Redesigning a minibinder against a Cupriavidus surface antigen domain-containing protein

The target is a surface antigen domain-containing protein from Cupriavidus.

Target sequence: MLAGIVLASFAAGAQAQGNFGFLSDTPLSHLSTEDLSRLEAEVYRVRDEERDAKVTHWKSQTSMPIVEANVTPRTLRRKGTPCRRITVEMRGRGPVLILEPLYCRNAQNAWELQKIDF

Starting binder sequence: MKRRKKMEEVEFSVTFKTKGKVYEGEATLEKDEDGNPEGVTIVFPELPPEDLEEFAEAMFDIFQKLYPNIESVRVERPDGSSVTIRKQ

The two are predicted to dock like this:
Amino acid sequence: MLAGIVLASFAAGAQAQGNFGFLSDTPLSHLSTEDLSRLEAEVYRVRDEERDAKVTHWKSQTSMPIVEANVTPRTLRRKGTPCRRITVEMRGRGPVLILEPLYCRNAQNAWELQKIDF
Amino acid sequence: MKRRKKMEEVEFSVTFKTKGKVYEGEATLEKDEDGNPEGVTIVFPELPPEDLEEFAEAMFDIFQKLYPNIESVRVERPDGSSVTIRKQ
Repeated sequence: MLAGIVLASFAAGAQAQGNFGFLSDTPLSHLSTEDLSRLEAEVYRVRDEERDAKVTHWKSQTSMPIVEANVTPRTLRRKGTPCRRITVEMRGRGPVLILEPLYCRNAQNAWELQKIDF
Repeated sequence: MKRRKKMEEVEFSVTFKTKGKVYEGEATLEKDEDGNPEGVTIVFPELPPEDLEEFAEAMFDIFQKLYPNIESVRVERPDGSSVTIRKQ
């Protein structure tokens, strides 16, 4: 005969939020300046070094709350020019934020010239 | 010091996913003469008109964090209605 302990849990996060909660509180808004620079550097490294479709996992070091990101490169052509679209999927507090900057080869055959830092 | 040179437009996607909803926007960056983003226009096709100003304020904060020199963000609905948030 066992007397079991039943734990009832309620997630406080299931309470109704106003329409505006997700807009003011995103994973990006919680990145420290140092972590934003680290993520930017990882985006450039992935653009330059990683094979298409390889998912790189990234995690903040100095941000509260913690932010995690998946960074994935994909190569495509725009009007005959080689480009890489970098999908940056950020998770943490608030909505999942996805940014997809596009970097194209310039006349010097170097990636970028698009000033989309991040 | 009259600057009339058109800045280069650059496209990318911005997507938010929350509670089973997806908010997907297309952004056009307007760069200054040094190549830094100075303005952004973002179209969100499923944005209700009553939420437009709050979305625009949130987008300004996001783009200001990405591009510290940003001067304005304009959020549009497909019908052309818009709100512009400017740096104070």

All structures and outcomes described here are a model's predictions, plausible but unverified by measurement.

Q: The binder's Glu30, in its second strand, has no stable contact with the target. What happens to binding if we change glutamate 30 to phenylalanine?

A: Predicted binding gets weaker, and the starting design remains the incumbent. The mutant cannot be placed reliably on the target, so its contacts offer no explanation.

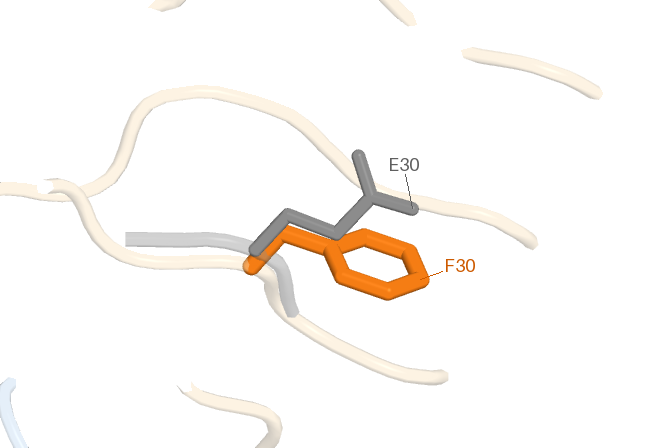
Glutamate 30 to phenylalanine, overlaid on the earlier pose, with the old side chain gray and the new one orange; target residues, blue in close-ups, are too distant to appear. Each close-up shows one of several predicted models, with close polar atoms joined by dashes; the text follows the consensus of the predictions, so the two can differ.

Q: The binder's Lys19 and Pro48 sit in loops with no lasting target contact, while Phe55 in its helix rests against target Leu23. Does changing lysine 19 to aspartate, proline 48 to lysine and phenylalanine 55 to tyrosine raise binding?

A: It does in the model, and all three replacements are kept. Tyr55 touches target Phe20 as well as Leu23. The binder's Phe16, Phe44 and Asp51 also gain contacts with target Phe22, Phe20 and Asn19, respectively. A closer fit around the target's two aromatic rings may be responsible, though no single replacement can take the credit.

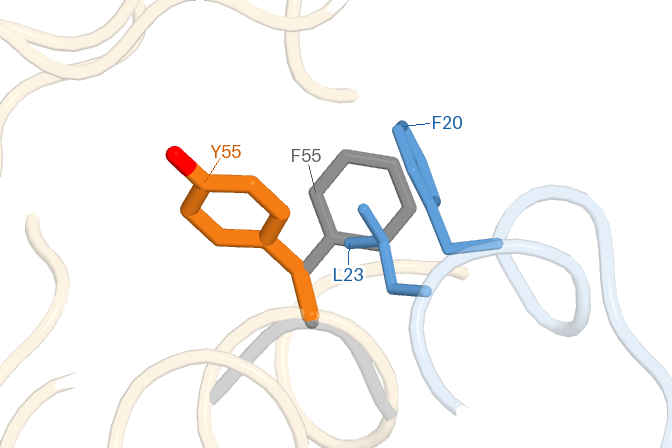
Phenylalanine 55 to tyrosine beside target Phe20 and Leu23, with the old binder overlaid on the new pose.

Q: Glu54, in the binder's helix, hydrogen-bonds to the target backbone from Gly18 through Gly21 and lies against Gly18 and Phe20. Is changing glutamate 54 to aspartate likely to harm binding?

A: Yes, it is predicted to be harmful. Asp54 keeps only the hydrogen bond to target Gly18. Aspartate has the same charge but is one carbon shorter, so reach probably matters here.

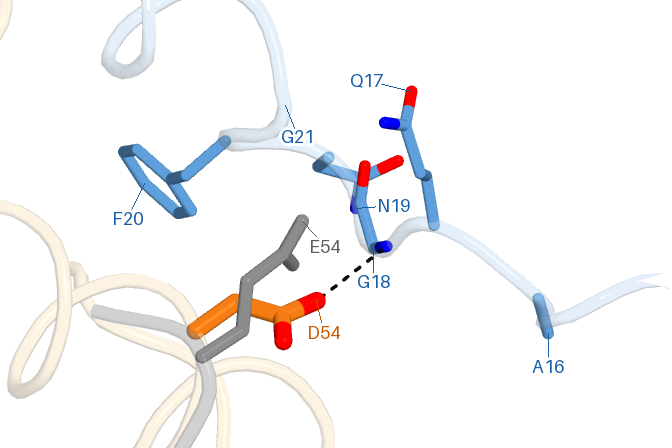
Glutamate 54 to aspartate, with the target stretch from Ala16 to Gly21.

Q: Tyr23, in the binder's second strand, nestles against target Phe20 and Phe22. What happens if we change tyrosine 23 to leucine?

A: Predicted binding gets much weaker, and no dependable bound arrangement emerges. Leucine is hydrophobic, but it probably cannot stand in for a broad, flat ring against two phenylalanines.

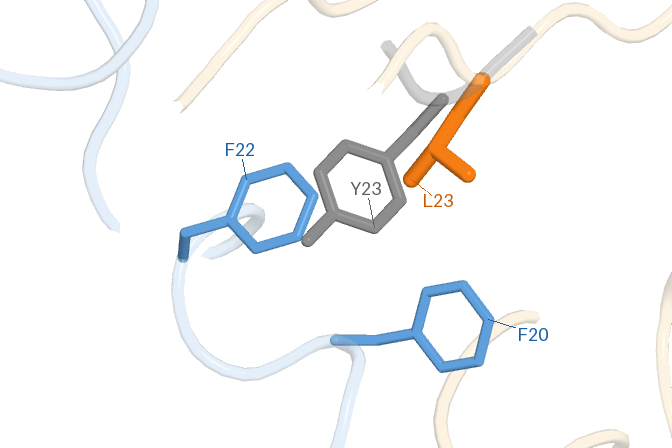
Tyrosine 23 to leucine, with target Phe20 and Phe22.

Q: Val10, in the binder's first strand, touches target Leu113 and Gln114. Does changing valine 10 to threonine raise binding?

A: It is predicted to, and this mutant becomes the incumbent. Thr10 only grazes target Arg85, but the binder's Lys31 and Tyr67 now meet target Leu113, with Lys31 hydrogen-bonding to its backbone. Threonine keeps valine's strand-friendly branched shape while adding a hydroxyl, and the benefit may come indirectly from how its surroundings settle.

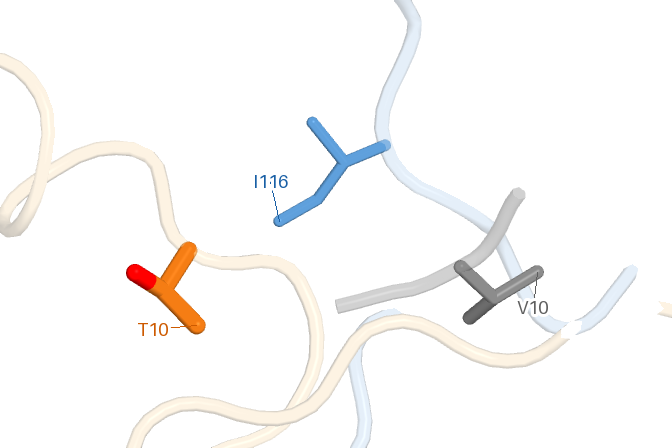
Valine 10 to threonine near target Ile116, with the old binder overlaid on the new pose.

Q: In the binder's first strand, Ser13 pairs backbone to backbone with target Glu100, and Phe16 sits among target Phe22, Leu23, Pro95 and Leu97. The binder's Glu54 holds the backbone of target Gly18, Phe20 and Gly21. Is changing serine 13 to aspartate, phenylalanine 16 to tyrosine and glutamate 54 to glutamine likely to be harmful?

A: Yes, the predicted harm is large, and the model finds no convincing complex. Aspartate could repel target Glu100, tyrosine could push a hydroxyl into an oily pocket, and glutamine gives up a charge that suits backbone NH groups. These possibilities cannot be separated here.

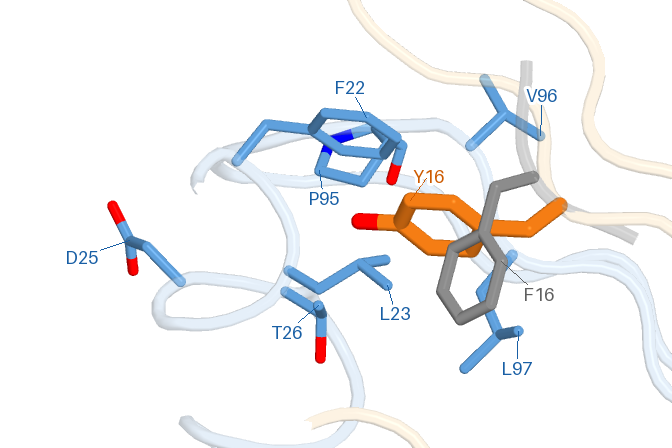
Phenylalanine 16 to tyrosine, overlaid on the earlier pose, among target residues including Phe22, Leu23, Pro95 and Leu97.

Q: With Thr10 now in the binder, its Glu54 still hydrogen-bonds to target Gly18, Phe20 and Gly21. What happens if we change glutamate 54 to aspartate in this setting?

A: Modelled binding again gets weaker. Asp54 loses those bonds and merely brushes target Asn19 and Phe20, which again suggests too short a reach. A new contact between binder Glu9 and target Ile116 does not make up the difference.

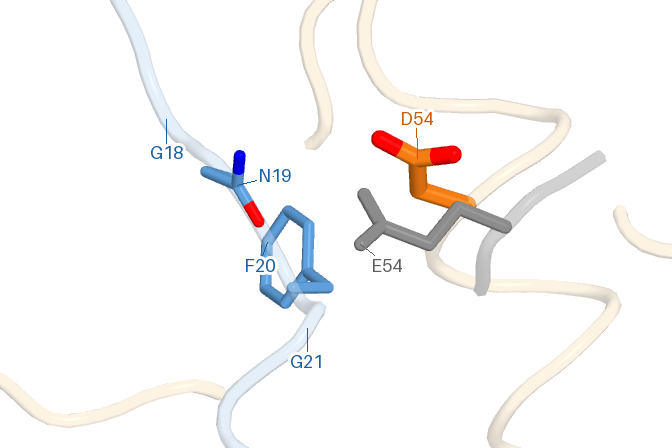
Glutamate 54 to aspartate, with target Gly18, Asn19, Phe20 and Gly21.

Q: Thr18, in the binder's first strand, leans on target Phe22 and Pro95. Does changing threonine 18 to valine raise binding?

A: It doesn't; it lowers predicted binding sharply. Val18 touches the same partners. Elsewhere, binder Phe16 and Met59 pick up target Thr26 and Leu23, respectively, while binder Lys31 stops resting on target Leu113. The hydroxyl may matter, but these contacts do not explain so large a loss.

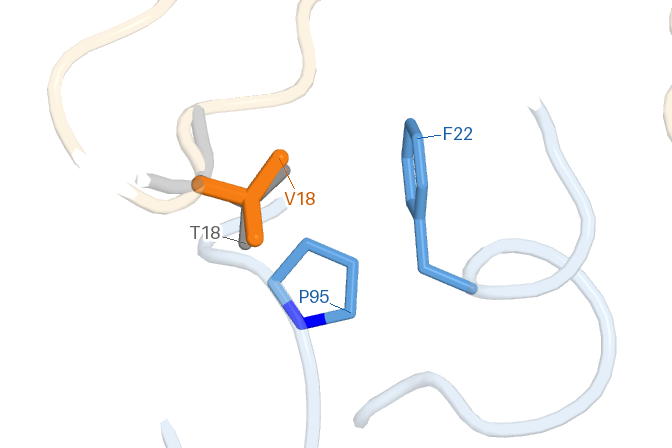
Threonine 18 to valine, with target Phe22 and Pro95.

Q: Asp51, in the binder's helix, hydrogen-bonds to target Asn19 and lies against both Asn19 and Phe20. Is changing aspartate 51 to glutamate likely to be harmful?

A: Yes, it is expected to be very harmful. Glu51 keeps target Phe20 but loses Asn19, although binder Glu54 gains a contact with target Gln17. The longer side chain probably overshoots its hydrogen-bond partner, the reverse of the problem at position 54.

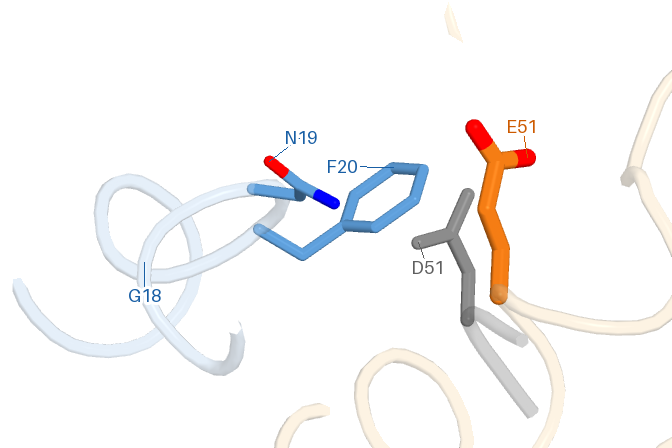
Aspartate 51 to glutamate, with target Gly18, Asn19 and Phe20.

Q: Leu66, in the binder's helix, touches target Leu28 and Leu99. What happens if we change leucine 66 to tyrosine?

A: Computed binding gets much weaker. Tyr66 keeps target Leu28 but trades Leu99 for Leu36. Binder Phe12 also loses target Pro101, and binder Lys31 lets go of target Leu113. The larger, more polar ring seems to fit poorly among the leucines and to disturb nearby packing.

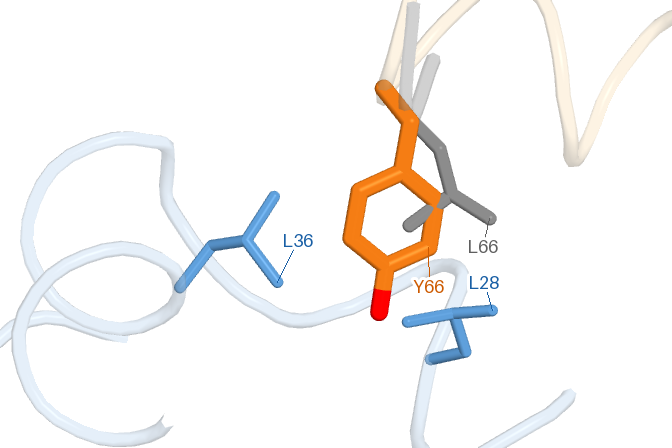
Leucine 66 to tyrosine beside target Leu28 and Leu36, with the old binder overlaid on the new pose.

Q: Phe12, in the binder's first strand, lies against target Leu99 and Pro101. Does changing phenylalanine 12 to methionine raise binding?

A: It does in the prediction, and Met12 is carried forward. It keeps both partners, and its flexible chain may fit them better than a rigid ring. The binder's Lys31 and Tyr67 lose their contacts with target Leu113, which suggests those are dispensable.

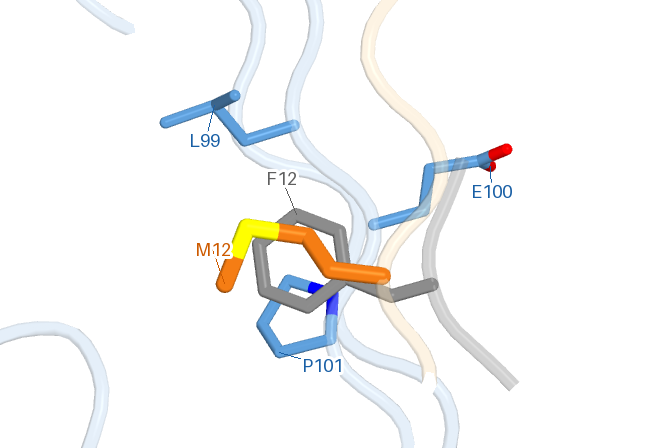
Phenylalanine 12 to methionine, with target Leu99, Glu100 and Pro101.

Q: Lys21, in the binder's second strand, has no consistent partner on the target. What happens if we change lysine 21 to phenylalanine?

A: Predicted binding falls steeply. Phe21 finds no partner either, and binder Lys31 regains its hydrogen bond to the backbone of target Leu113. The contacts leave this loss unexplained.

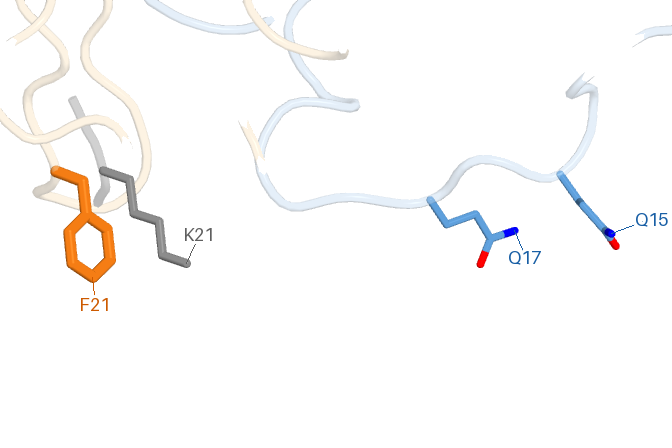
Lysine 21 to phenylalanine, with target Gln15 and Gln17.

Q: Lys2, in a loop at the start of the binder, makes no lasting target contact. What happens if we change lysine 2 to leucine?

A: Nothing really; predicted binding is roughly unchanged, and the incumbent stays. Binder Tyr67 picks up target Lys115, but Leu2 remains clear of the interface, which probably explains the indifference.

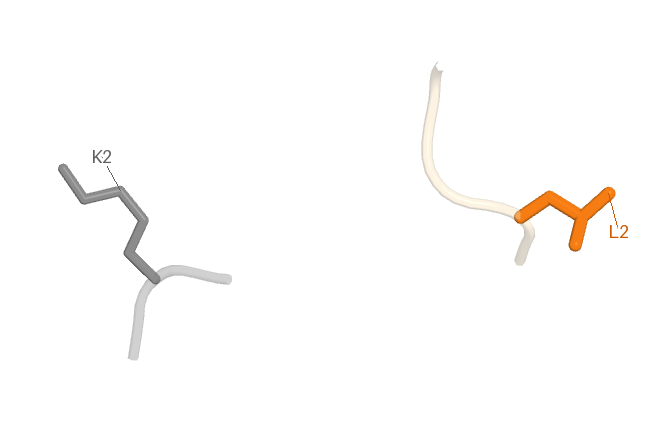
Lysine 2 to leucine, with the old binder overlaid on the new pose and no target residue near enough to draw.

Q: The binder's Thr18 touches target Phe22 and Pro95. In its helix, Ile62 meets target Leu28, while Lys65 lies along target Leu28 and Leu36 and hydrogen-bonds to the backbone of Leu28, Ser29 and Leu31. Does changing threonine 18 to aspartate, isoleucine 62 to lysine and lysine 65 to serine raise binding?

A: It doesn't; predicted binding is far lower, and the mutant has no trustworthy placement. Two replacements bring charges to hydrophobic patches, and serine is probably too short for the bonds that lysine makes. Any or all could contribute.

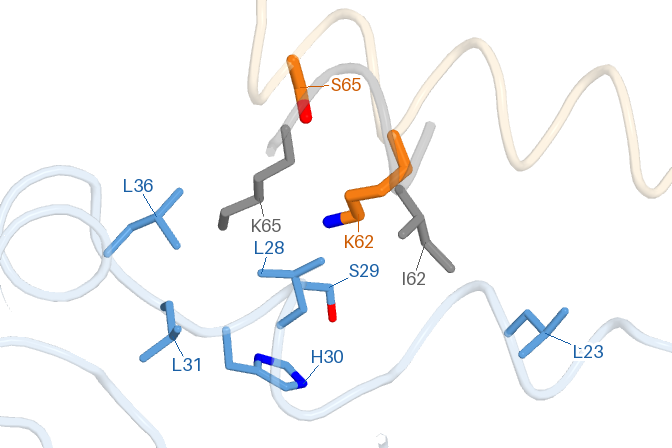
Lysine 65 to serine and isoleucine 62 to lysine, overlaid on the earlier pose, with target Leu23, Leu28 through Leu31, and Leu36.

Q: Glu9, in the binder's first strand, pairs its backbone with that of target Lys115. Binder Phe16 touches target Leu23, Pro95 and Leu97, and binder Glu54 hydrogen-bonds to target Phe20 and Gly21. Is changing glutamate 9 to alanine, phenylalanine 16 to leucine and glutamate 54 to aspartate likely to be harmful?

A: No, it is predicted to be about neutral, and the incumbent stays. The binder shifts: Ala9 has no stable contact, Leu16 keeps the old partners, and Asp54 touches target Phe20 without the hydrogen bonds. Binder Thr15 gains a contact with target Ile98, and binder Asp61 bonds to target Ser24. Meanwhile, binder Phe44 and Tyr55 lose target Phe20 and Leu23, respectively, and binder Lys65 loses its bond to target Leu28. Gains and losses may be cancelling.

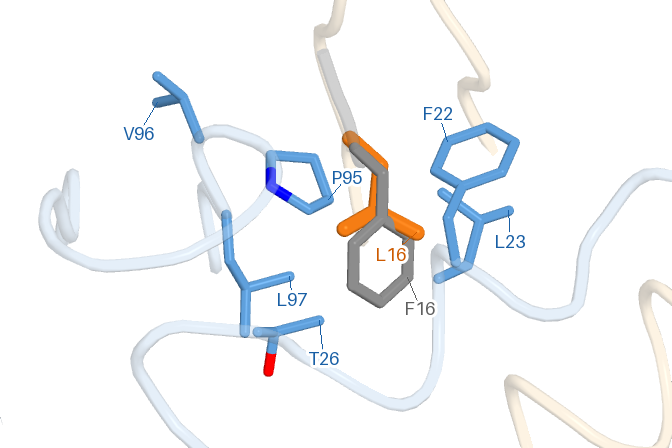
Phenylalanine 16 to leucine in the triple mutant, among target residues including Phe22, Leu23, Pro95 and Leu97.

Q: The incumbent's Phe16 still sits against target Leu23, Pro95 and Leu97. What happens if we change only phenylalanine 16 to leucine?

A: Predicted binding gets much weaker. Leu16 reaches the same partners, but the binder shifts, with the same gain at Thr15 and the same losses at Phe44, Tyr55 and Lys65. The full ring may be what seats the binder so that these other contacts can form. Something in the previous pair of accompanying replacements apparently offsets this cost.

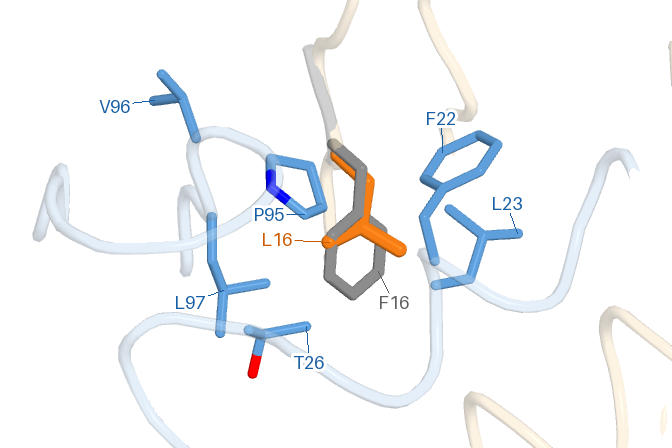
Phenylalanine 16 to leucine alone, among target residues including Phe22, Leu23, Pro95 and Leu97.

Q: The incumbent's Glu9 makes a backbone hydrogen bond with target Lys115. Does changing only glutamate 9 to alanine raise binding?

A: It does in the model, and the replacement is kept. The pose shifts so that binder Ala9 and Met7 lie against target Tyr103, and binder Glu11 meets target Leu102. A small, nonpolar side chain probably lets this end of the strand settle along the target's strand. This may also account for the compensation in the triple mutant containing Ala9.

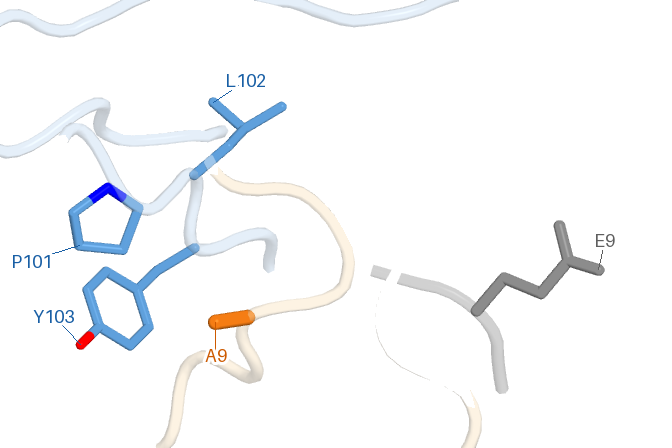
Glutamate 9 to alanine beside target Pro101, Leu102 and Tyr103, with the old binder overlaid on the new pose.

This last mutant is the best design overall, with far better predicted binding than the start. It carries glutamate 9 to alanine, valine 10 to threonine, phenylalanine 12 to methionine, lysine 19 to aspartate, proline 48 to lysine and phenylalanine 55 to tyrosine.

Final binder sequence: MKRRKKMEATEMSVTFKTDGKVYEGEATLEKDEDGNPEGVTIVFPELKPEDLEEYAEAMFDIFQKLYPNIESVRVERPDGSSVTIRKQ

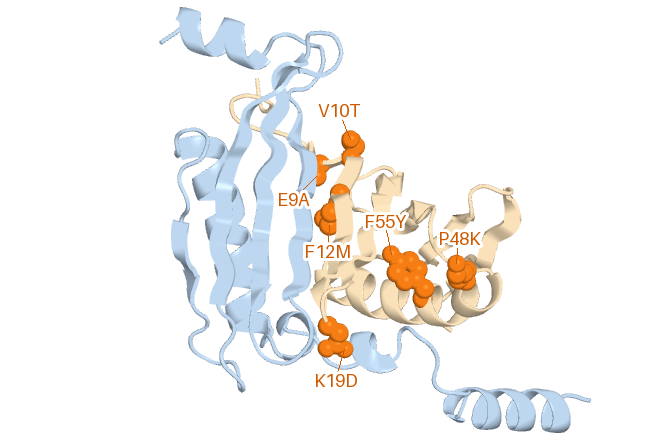
The final complex, with the target pale blue, the binder pale orange and the side chains that differ from the start as orange spheres.

The predictions favor a binder whose first strand pairs with the backbone of target Val96, Ile98, Glu100 and Leu102. Along that binder strand they prefer a small alanine at 9, polar threonine over valine at 10 and 18, flexible methionine at 12, and a phenylalanine ring at 16.

Around target Phe20, Phe22 and Leu23, they favor aromatic partners: the binder's Phe16 and Tyr23, joined by Phe44 and Tyr55, whose individual contributions are untested. The target stretch from Gly18 to Gly21 appears to want acids of particular lengths, a short aspartate at binder position 51 and a longer glutamate at 54. Near target Leu28, the favored binder keeps aliphatic Ile62 and Leu66, plus a long Lys65 that reaches the target backbone, though only Leu66 is tested alone.

The predictions argue against trading the rings at binder positions 16 or 23 for leucine, swapping the acid lengths, putting a bulky tyrosine at 66 and, less certainly, placing charges against the hydrophobic patches. They also disfavor phenylalanine at 21 and 30, even though the original residues there have no stable hold on the target.